# Side-chain replacements in a nanobody against a heavy-metal-associated domain

The surface covered by this nanobody was a largely helical face of a heavy-metal-associated domain-containing protein from Mucilaginibacter. It offered a patch of nonpolar side chains with charged residues along the edge.

Target sequence: MAASKTILFKTSMKCAGCVASVTPGLDALKEVRSWKADVSGAEKTLTVDAEETAIPIVVAVLEKVGFKAERIS

Starting nanobody: QVQLQESGGGLVQAGGSLRLSCAASGNTDDVIFTGWYRQAPGKERELVAGISSSGRTGYADSVKGRFTISRDNAKNTVYLQMNSLKPEDTAVYYCAVLTLDVRAGGPLTAYWGQGTQVTVSS

Predicted structure:
Amino acid sequence: MAASKTILFKTSMKCAGCVASVTPGLDALKEVRSWKADVSGAEKTLTVDAEETAIPIVVAVLEKVGFKAERIS
Amino acid sequence: QVQLQESGGGLVQAGGSLRLSCAASGNTDDVIFTGWYRQAPGKERELVAGISSSGRTGYADSVKGRFTISRDNAKNTVYLQMNSLKPEDTAVYYCAVLTLDVRAGGPLTAYWGQGTQVTVSS
């Protein structure tokens, strides 16, 4: 069993519509226990509770939709 | 649709090595991730290593430092090099690809190979 971690990303998602566009991809990831986007502040973030193996998938989902993601934790 | 063909499994003694191959065919335009999963008897399937379309990799803690995933784009093939094998690595190994068609509004779709047995004896 892989241990879940809280992983923080800086993203280029700027608004609720951006978050909506990535939601189906992120919700489908069985390796992700939960996630939360915060686009209300100056820094746009995505917090993910997931196994380490999920990091490349999360980034790939955002990139496919047209956003950047960079791990900051 | 994506079809996957795994190869390279087998029986090996502890401390040994195997290289698994996953050759993809069909429509690979929307592939965003290829992963190796394994399932031992009585256990849930787990993702052990993966590589994204942009080349980012990730590994389960149980295989870090021993397994290496790589991709040959010319052959549409992803490899899992498994070194320093342990009896605990015994499982059926499945290759899977994830596709995301943003024009269809999602969804994330997984395509699976049929699996290849890896048995590590002591």

Residues are numbered sequentially along each chain, not by an antibody scheme. All structures and effects on binding were computed, not measured. Each candidate carried one replacement and was compared with its parent, the best design up to that point.

## Phenylalanine 33 to isoleucine

The binder's Phe33, in CDR1, lay against the target's Pro56 and Ile57. The isoleucine variant looked like a worse binder than the parent in the prediction. It had no reliable placement on the target, perhaps because a smaller, branched side chain could not stand in for the broad ring.

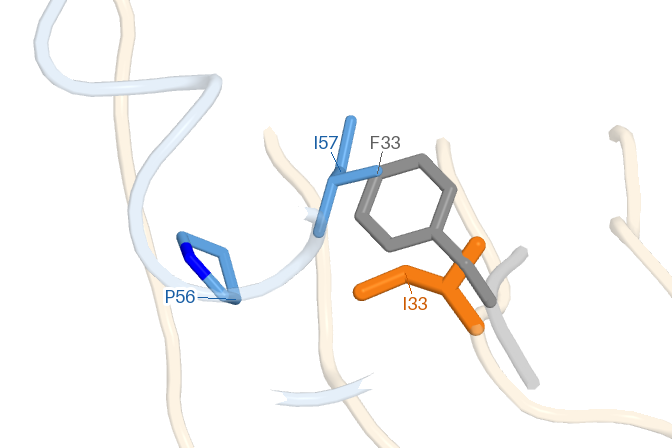
Phenylalanine 33 to isoleucine beside the target's Pro56 and Ile57, with the old side chain gray, the new one orange and target residues blue. Here and below, any dashes link polar atoms that lie close in one sampled model; the text goes by what most predictions agree on, which may be fewer bonds.

## Glycine 105 to leucine

Gly105, in the binder's CDR3, grazed the target's Pro24. In this model, leucine appeared to leave the nanobody worse at binding. Its position on the target became uncertain, and the loop may have needed glycine's flexibility.

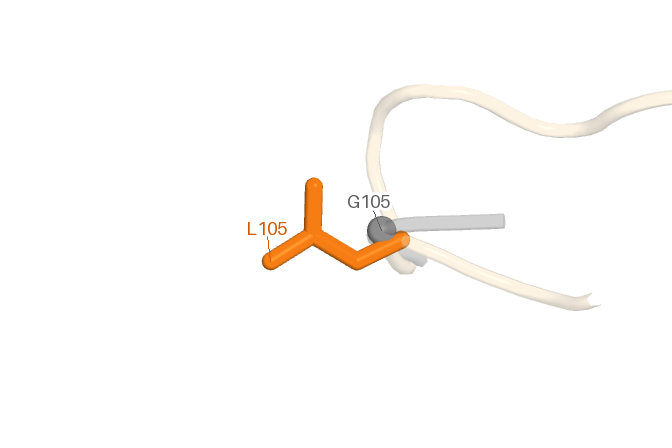
Glycine 105 to leucine, with no target residue near enough to draw.

## Serine 52 to tryptophan

The binder's Ser52, in CDR2, rested on the target's Pro56. Tryptophan was predicted to render the nanobody far less potent at binding. No dependable complex emerged, suggesting that the bulky indole did not fit where serine had.

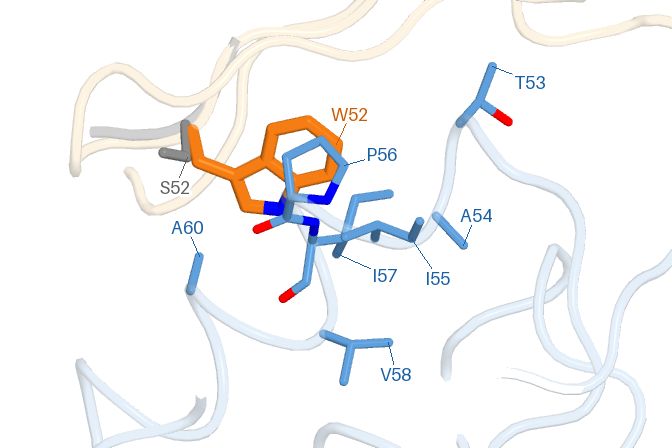
Serine 52 to tryptophan, laid onto the parent's pose, with target residues including Pro56, Ile57 and Ala60.

## Leucine 100 to valine

Leu100, in the binder's CDR3, sat against the target's Val61 and Lys64. The valine variant looked like a much worse binder in the model and lacked a trustworthy pose. Valine is also nonpolar but has one carbon fewer, so it may have underfilled the space.

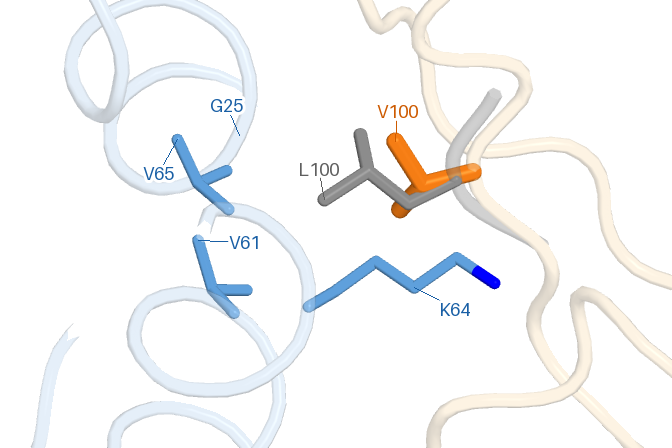
Leucine 100 to valine near the target's Gly25, Val61, Lys64 and Val65.

## Leucine 100 to phenylalanine

The next candidate put an aromatic ring in place of the same binder leucine, beside the target's Val61 and Lys64. In this model, it appeared to leave binding weaker, and the docking was again uncertain. With smaller and larger side chains both disfavored, the site probably selected for size and shape.

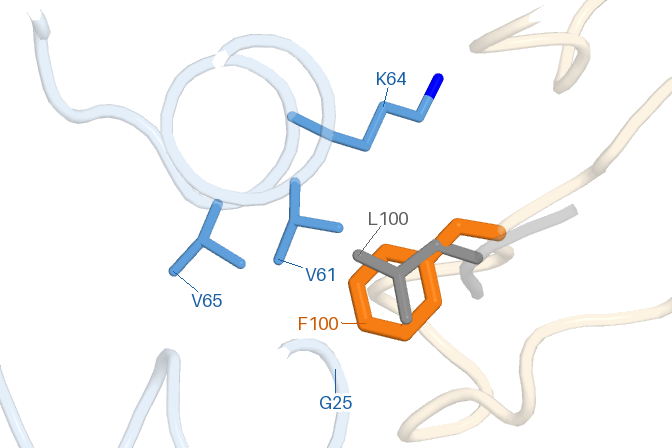
Leucine 100 to phenylalanine near the target's Gly25, Val61, Lys64 and Val65.

## Tyrosine 59 to isoleucine

The binder's Tyr59, in CDR2, made only glancing contact with the target's Glu52 and Thr53. Isoleucine was predicted to render the nanobody more potent at binding, and this candidate became the parent. The new side chain merely brushed Thr53, so the contacts did not explain the gain.

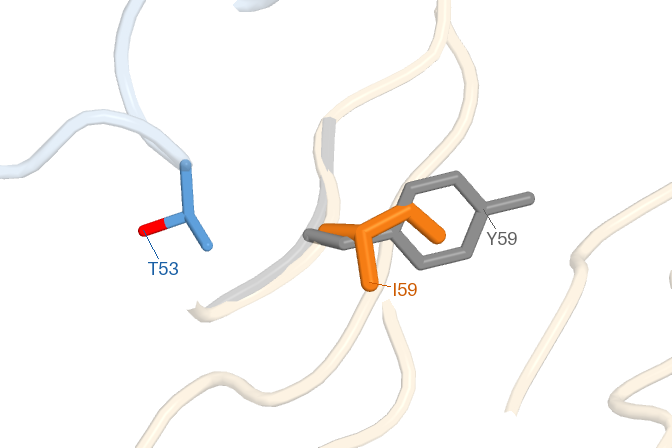
Tyrosine 59 to isoleucine beside the target's Thr53.

## Leucine 100 to glutamate

This replacement brought a negative charge to the binder's Leu100 site, against the target's Val61 and Lys64. The glutamate variant looked like a far worse binder in the prediction, with no credible pose. Although glutamate can pair with lysine, burying its charge beside a valine probably cost more than any pairing returned.

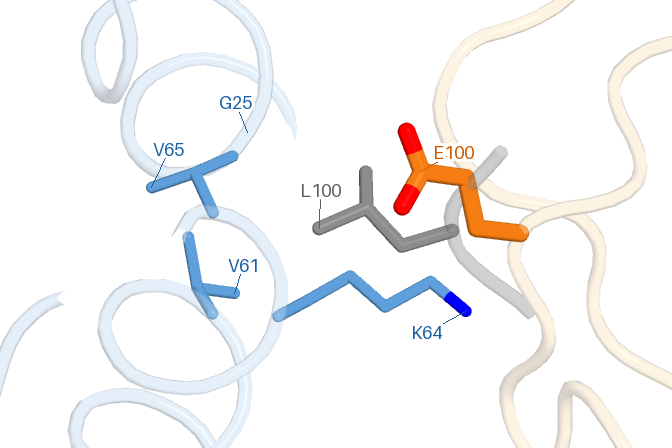
Leucine 100 to glutamate near the target's Gly25, Val61, Lys64 and Val65.

## Threonine 28 to isoleucine

Thr28, in the binder's CDR1, had no consistent contact with the target. In this model, isoleucine appeared to leave binding no better or worse, and the parent was kept. Isoleucine found no steady partner either, so its extra nonpolar surface presumably went unused.

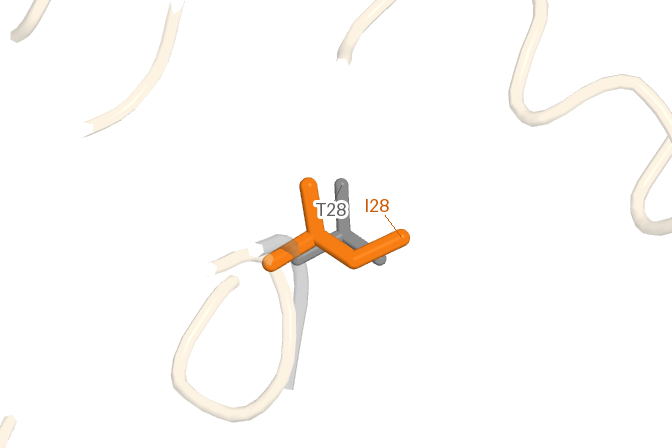
Threonine 28 to isoleucine, with no target residue within drawing range.

## Serine 52 to aspartate

Here the binder's Ser52, which lay on the target's Pro56, gave way to a short acid. Aspartate was predicted to render binding far weaker, and the complex could not be modelled with confidence. Together with the tryptophan result, this suggested a tight spot suited to a small, uncharged residue.

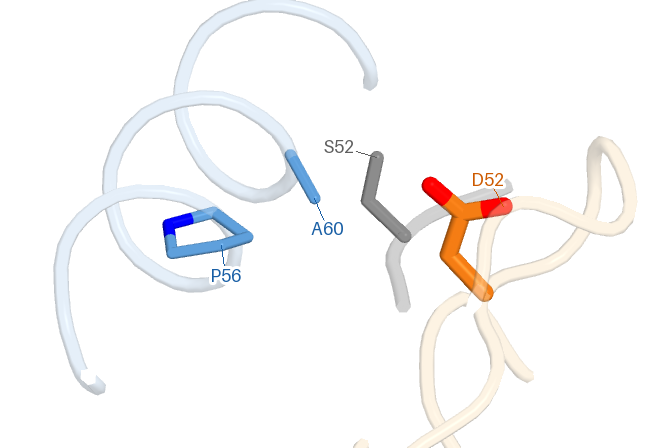
Serine 52 to aspartate near the target's Pro56 and Ala60.

## Arginine 56 to phenylalanine

The binder's Arg56, in CDR2, lay along the target's Pro56 and Val59 and formed a salt bridge with its Glu63. The phenylalanine variant looked like a much worse binder in the model. The ring kept both nonpolar contacts but lost the salt bridge, which pointed to the charge as the important feature.

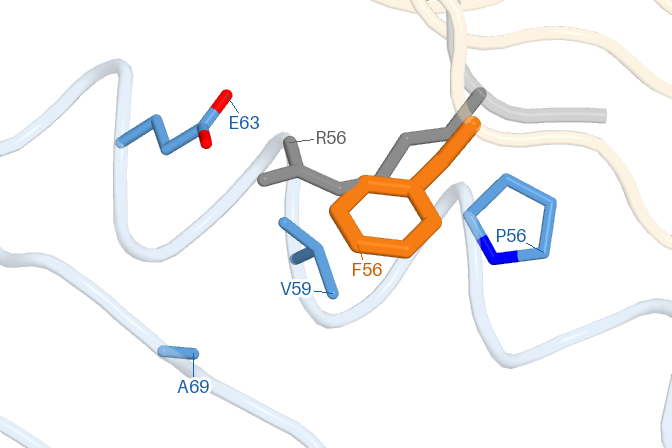
Arginine 56 to phenylalanine with the target's Pro56, Val59, Glu63 and Ala69.

## Threonine 57 to isoleucine

Thr57, in the binder's CDR2, just reached the target's Pro56. In this model, isoleucine appeared to leave the nanobody better at binding, and it was carried forward alongside the binder's Ile59. Its own contact with Pro56 remained faint, and the binder's Phe33 stopped resting on that proline. Neither observation accounted for the improvement.

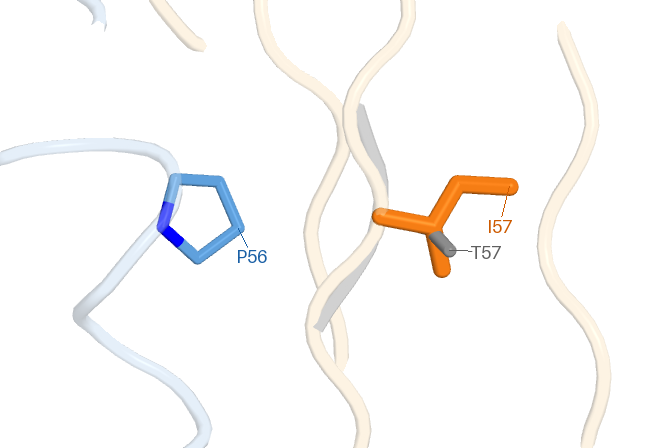
Threonine 57 to isoleucine beside the target's Pro56.

## Leucine 108 to phenylalanine

The binder's Leu108, in CDR3, nestled against the target's Ala28 and Leu29. Phenylalanine was predicted to render the nanobody far less potent at binding. The ring kept those contacts and added the target's Gly25 and Val61, while the binder's Phe33 regained the target's Pro56. However, the binder's Leu100 lost its hold on Val61. The ring may have crowded out a better-fitting neighbor, a reminder that added contacts need not help.

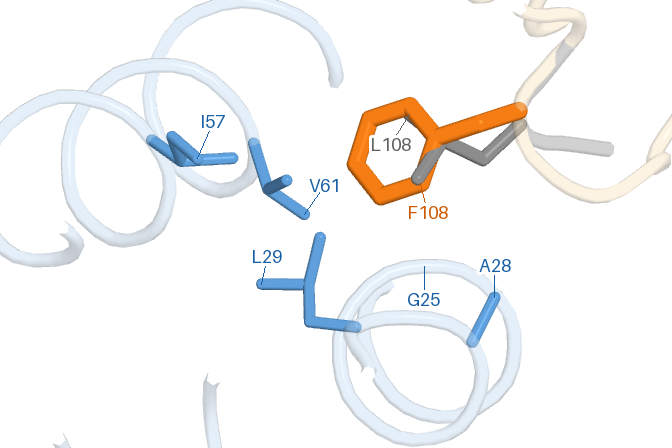
Leucine 108 to phenylalanine among the target's Gly25, Ala28, Leu29, Ile57 and Val61.

## Leucine 100 to isoleucine

This candidate swapped the binder's Leu100, still against the target's Val61 and Lys64, for its isomer. The variant looked like neither a better nor a worse binder in the prediction, so leucine stayed. Isoleucine preserved both contacts. Since it branches near the backbone as valine does, valine's problem was more likely size than branching.

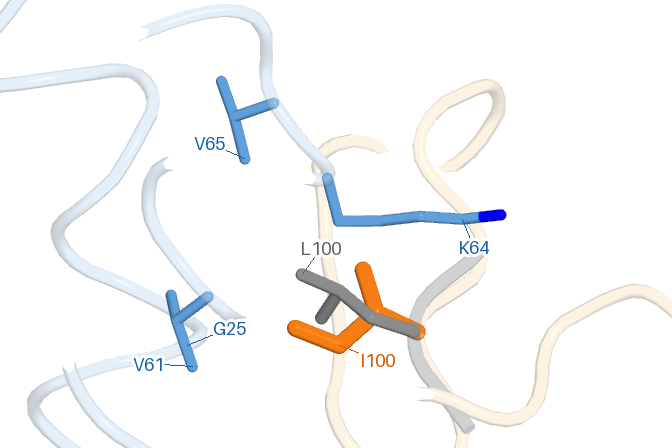
Leucine 100 to isoleucine near the target's Gly25, Val61, Lys64 and Val65.

## Isoleucine 32 to methionine

Ile32, in the binder's CDR1, fitted against the target's Ala60, Val61 and Lys64. In this model, methionine appeared to leave binding far weaker. It kept Ala60 and Val61 but lost Lys64, although the binder's Phe33 recovered its contact with the target's Pro56. A flexible, unbranched chain may have filled this site less snugly.

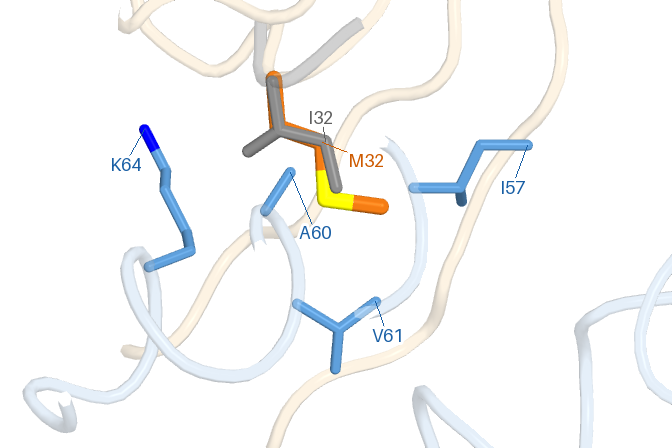
Isoleucine 32 to methionine with the target's Ile57, Ala60, Val61 and Lys64.

## Arginine 56 to glutamate

This replacement reversed the charge of the binder's Arg56, which touched the target's Pro56 and Val59 and paired with its Glu63. Glutamate was predicted to render the nanobody much less potent at binding. Only its Pro56 contact survived, and the binder's Phe33 and Ser52 settling onto that proline did not compensate. As with phenylalanine, the salt bridge was gone, and here repulsion from Glu63 was also likely.

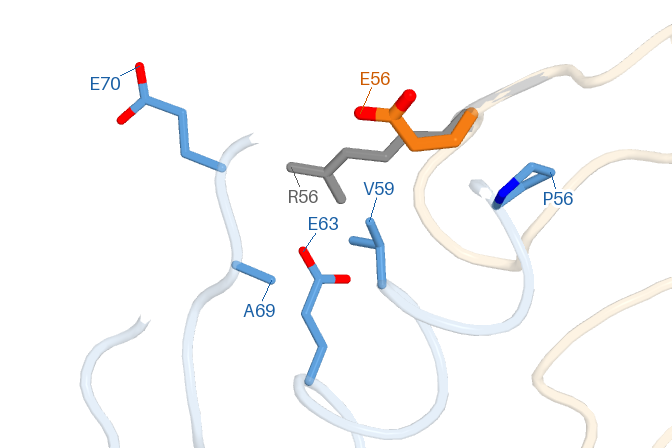
Arginine 56 to glutamate with target residues including Pro56, Val59 and Glu63.

## Aspartate 29 to valine

The binder's Asp29, in CDR1, skimmed the target's Lys64. The valine variant looked about as good as the parent in the model and was not adopted. Valine's contact was equally marginal. The acid was probably dispensable because it was the binder's neighboring Asp30 that formed the salt bridge with this lysine.

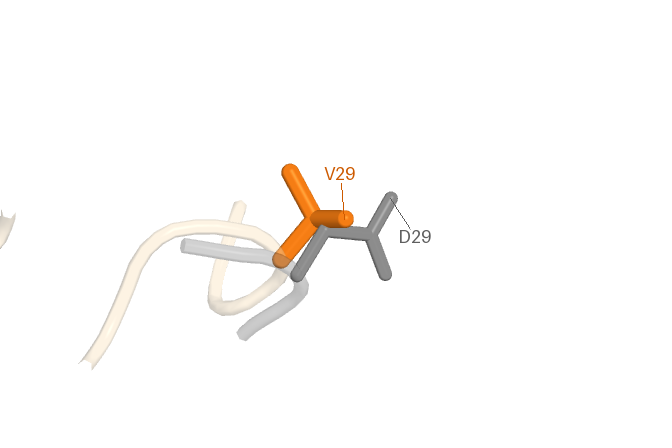
Aspartate 29 to valine, with no target residue close enough to show.

## Glycine 106 to asparagine

Gly106, in the binder's CDR3, lightly touched the target's Pro24 and Gly25. In this model, asparagine appeared to leave the nanobody far better at binding, and the replacement was kept. Asn106 formed a hydrogen bond to the backbone of the target's Ser21 and leaned on its Val65. The binder's Leu100 also gained Val65 as its Val102 let go, and its framework Leu47 reached the target's Ala54. The new side chain probably anchored the loop and helped it seat more closely.

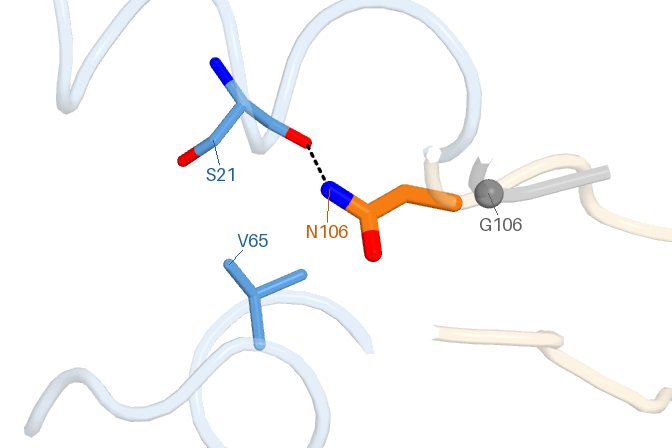
Glycine 106 to asparagine beside the target's Ser21 and Val65.

## The resulting design

The best design overall combined tyrosine 59 to isoleucine, threonine 57 to isoleucine and glycine 106 to asparagine. It was predicted to bind far better than the starting nanobody, with a confidently modelled interface.

Final nanobody: QVQLQESGGGLVQAGGSLRLSCAASGNTDDVIFTGWYRQAPGKERELVAGISSSGRIGIADSVKGRFTISRDNAKNTVYLQMNSLKPEDTAVYYCAVLTLDVRAGNPLTAYWGQGTQVTVSS

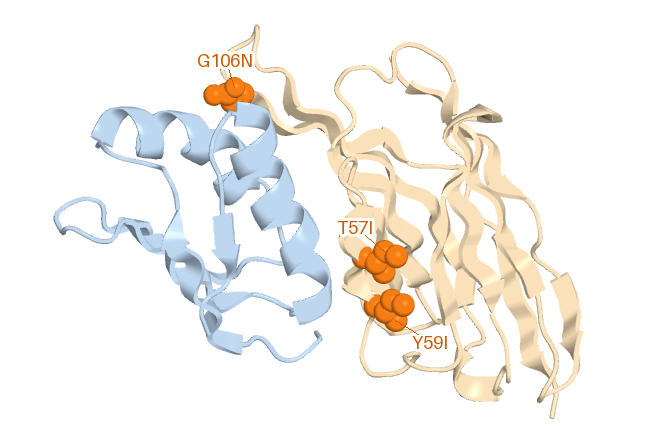
The final complex, with the target pale blue, the binder pale orange and the side chains that differ from the start as orange spheres.

## What this target wanted from a binder

The predictions favored closely sized nonpolar side chains over the target's helices. On the binder, that meant isoleucine at 32 against the target's Ala60, Val61 and Lys64, phenylalanine at 33 against its Ile57, leucine or isoleucine at 100 against its Val61 and Lys64, and leucine at 108 against its Ala28 and Leu29.

Around this core, they favored arginine at binder position 56 to pair with the target's Glu63, and asparagine at 106 to reach the backbone of its Ser21. The binder's Asp30 and Ser54 kept their polar links to the target's Lys64 and Glu63, respectively, but were never varied. Isoleucine was preferred at binder positions 57 and 59 for unclear reasons, while the replacements at 28 and 29 made little difference.

The changes to avoid, by these predictions, were bulk at binder positions 52, 100, 105 and 108, acids at 52, 56 and 100, smaller side chains at 33 and 100, methionine at 32, and loss of the positive charge at 56.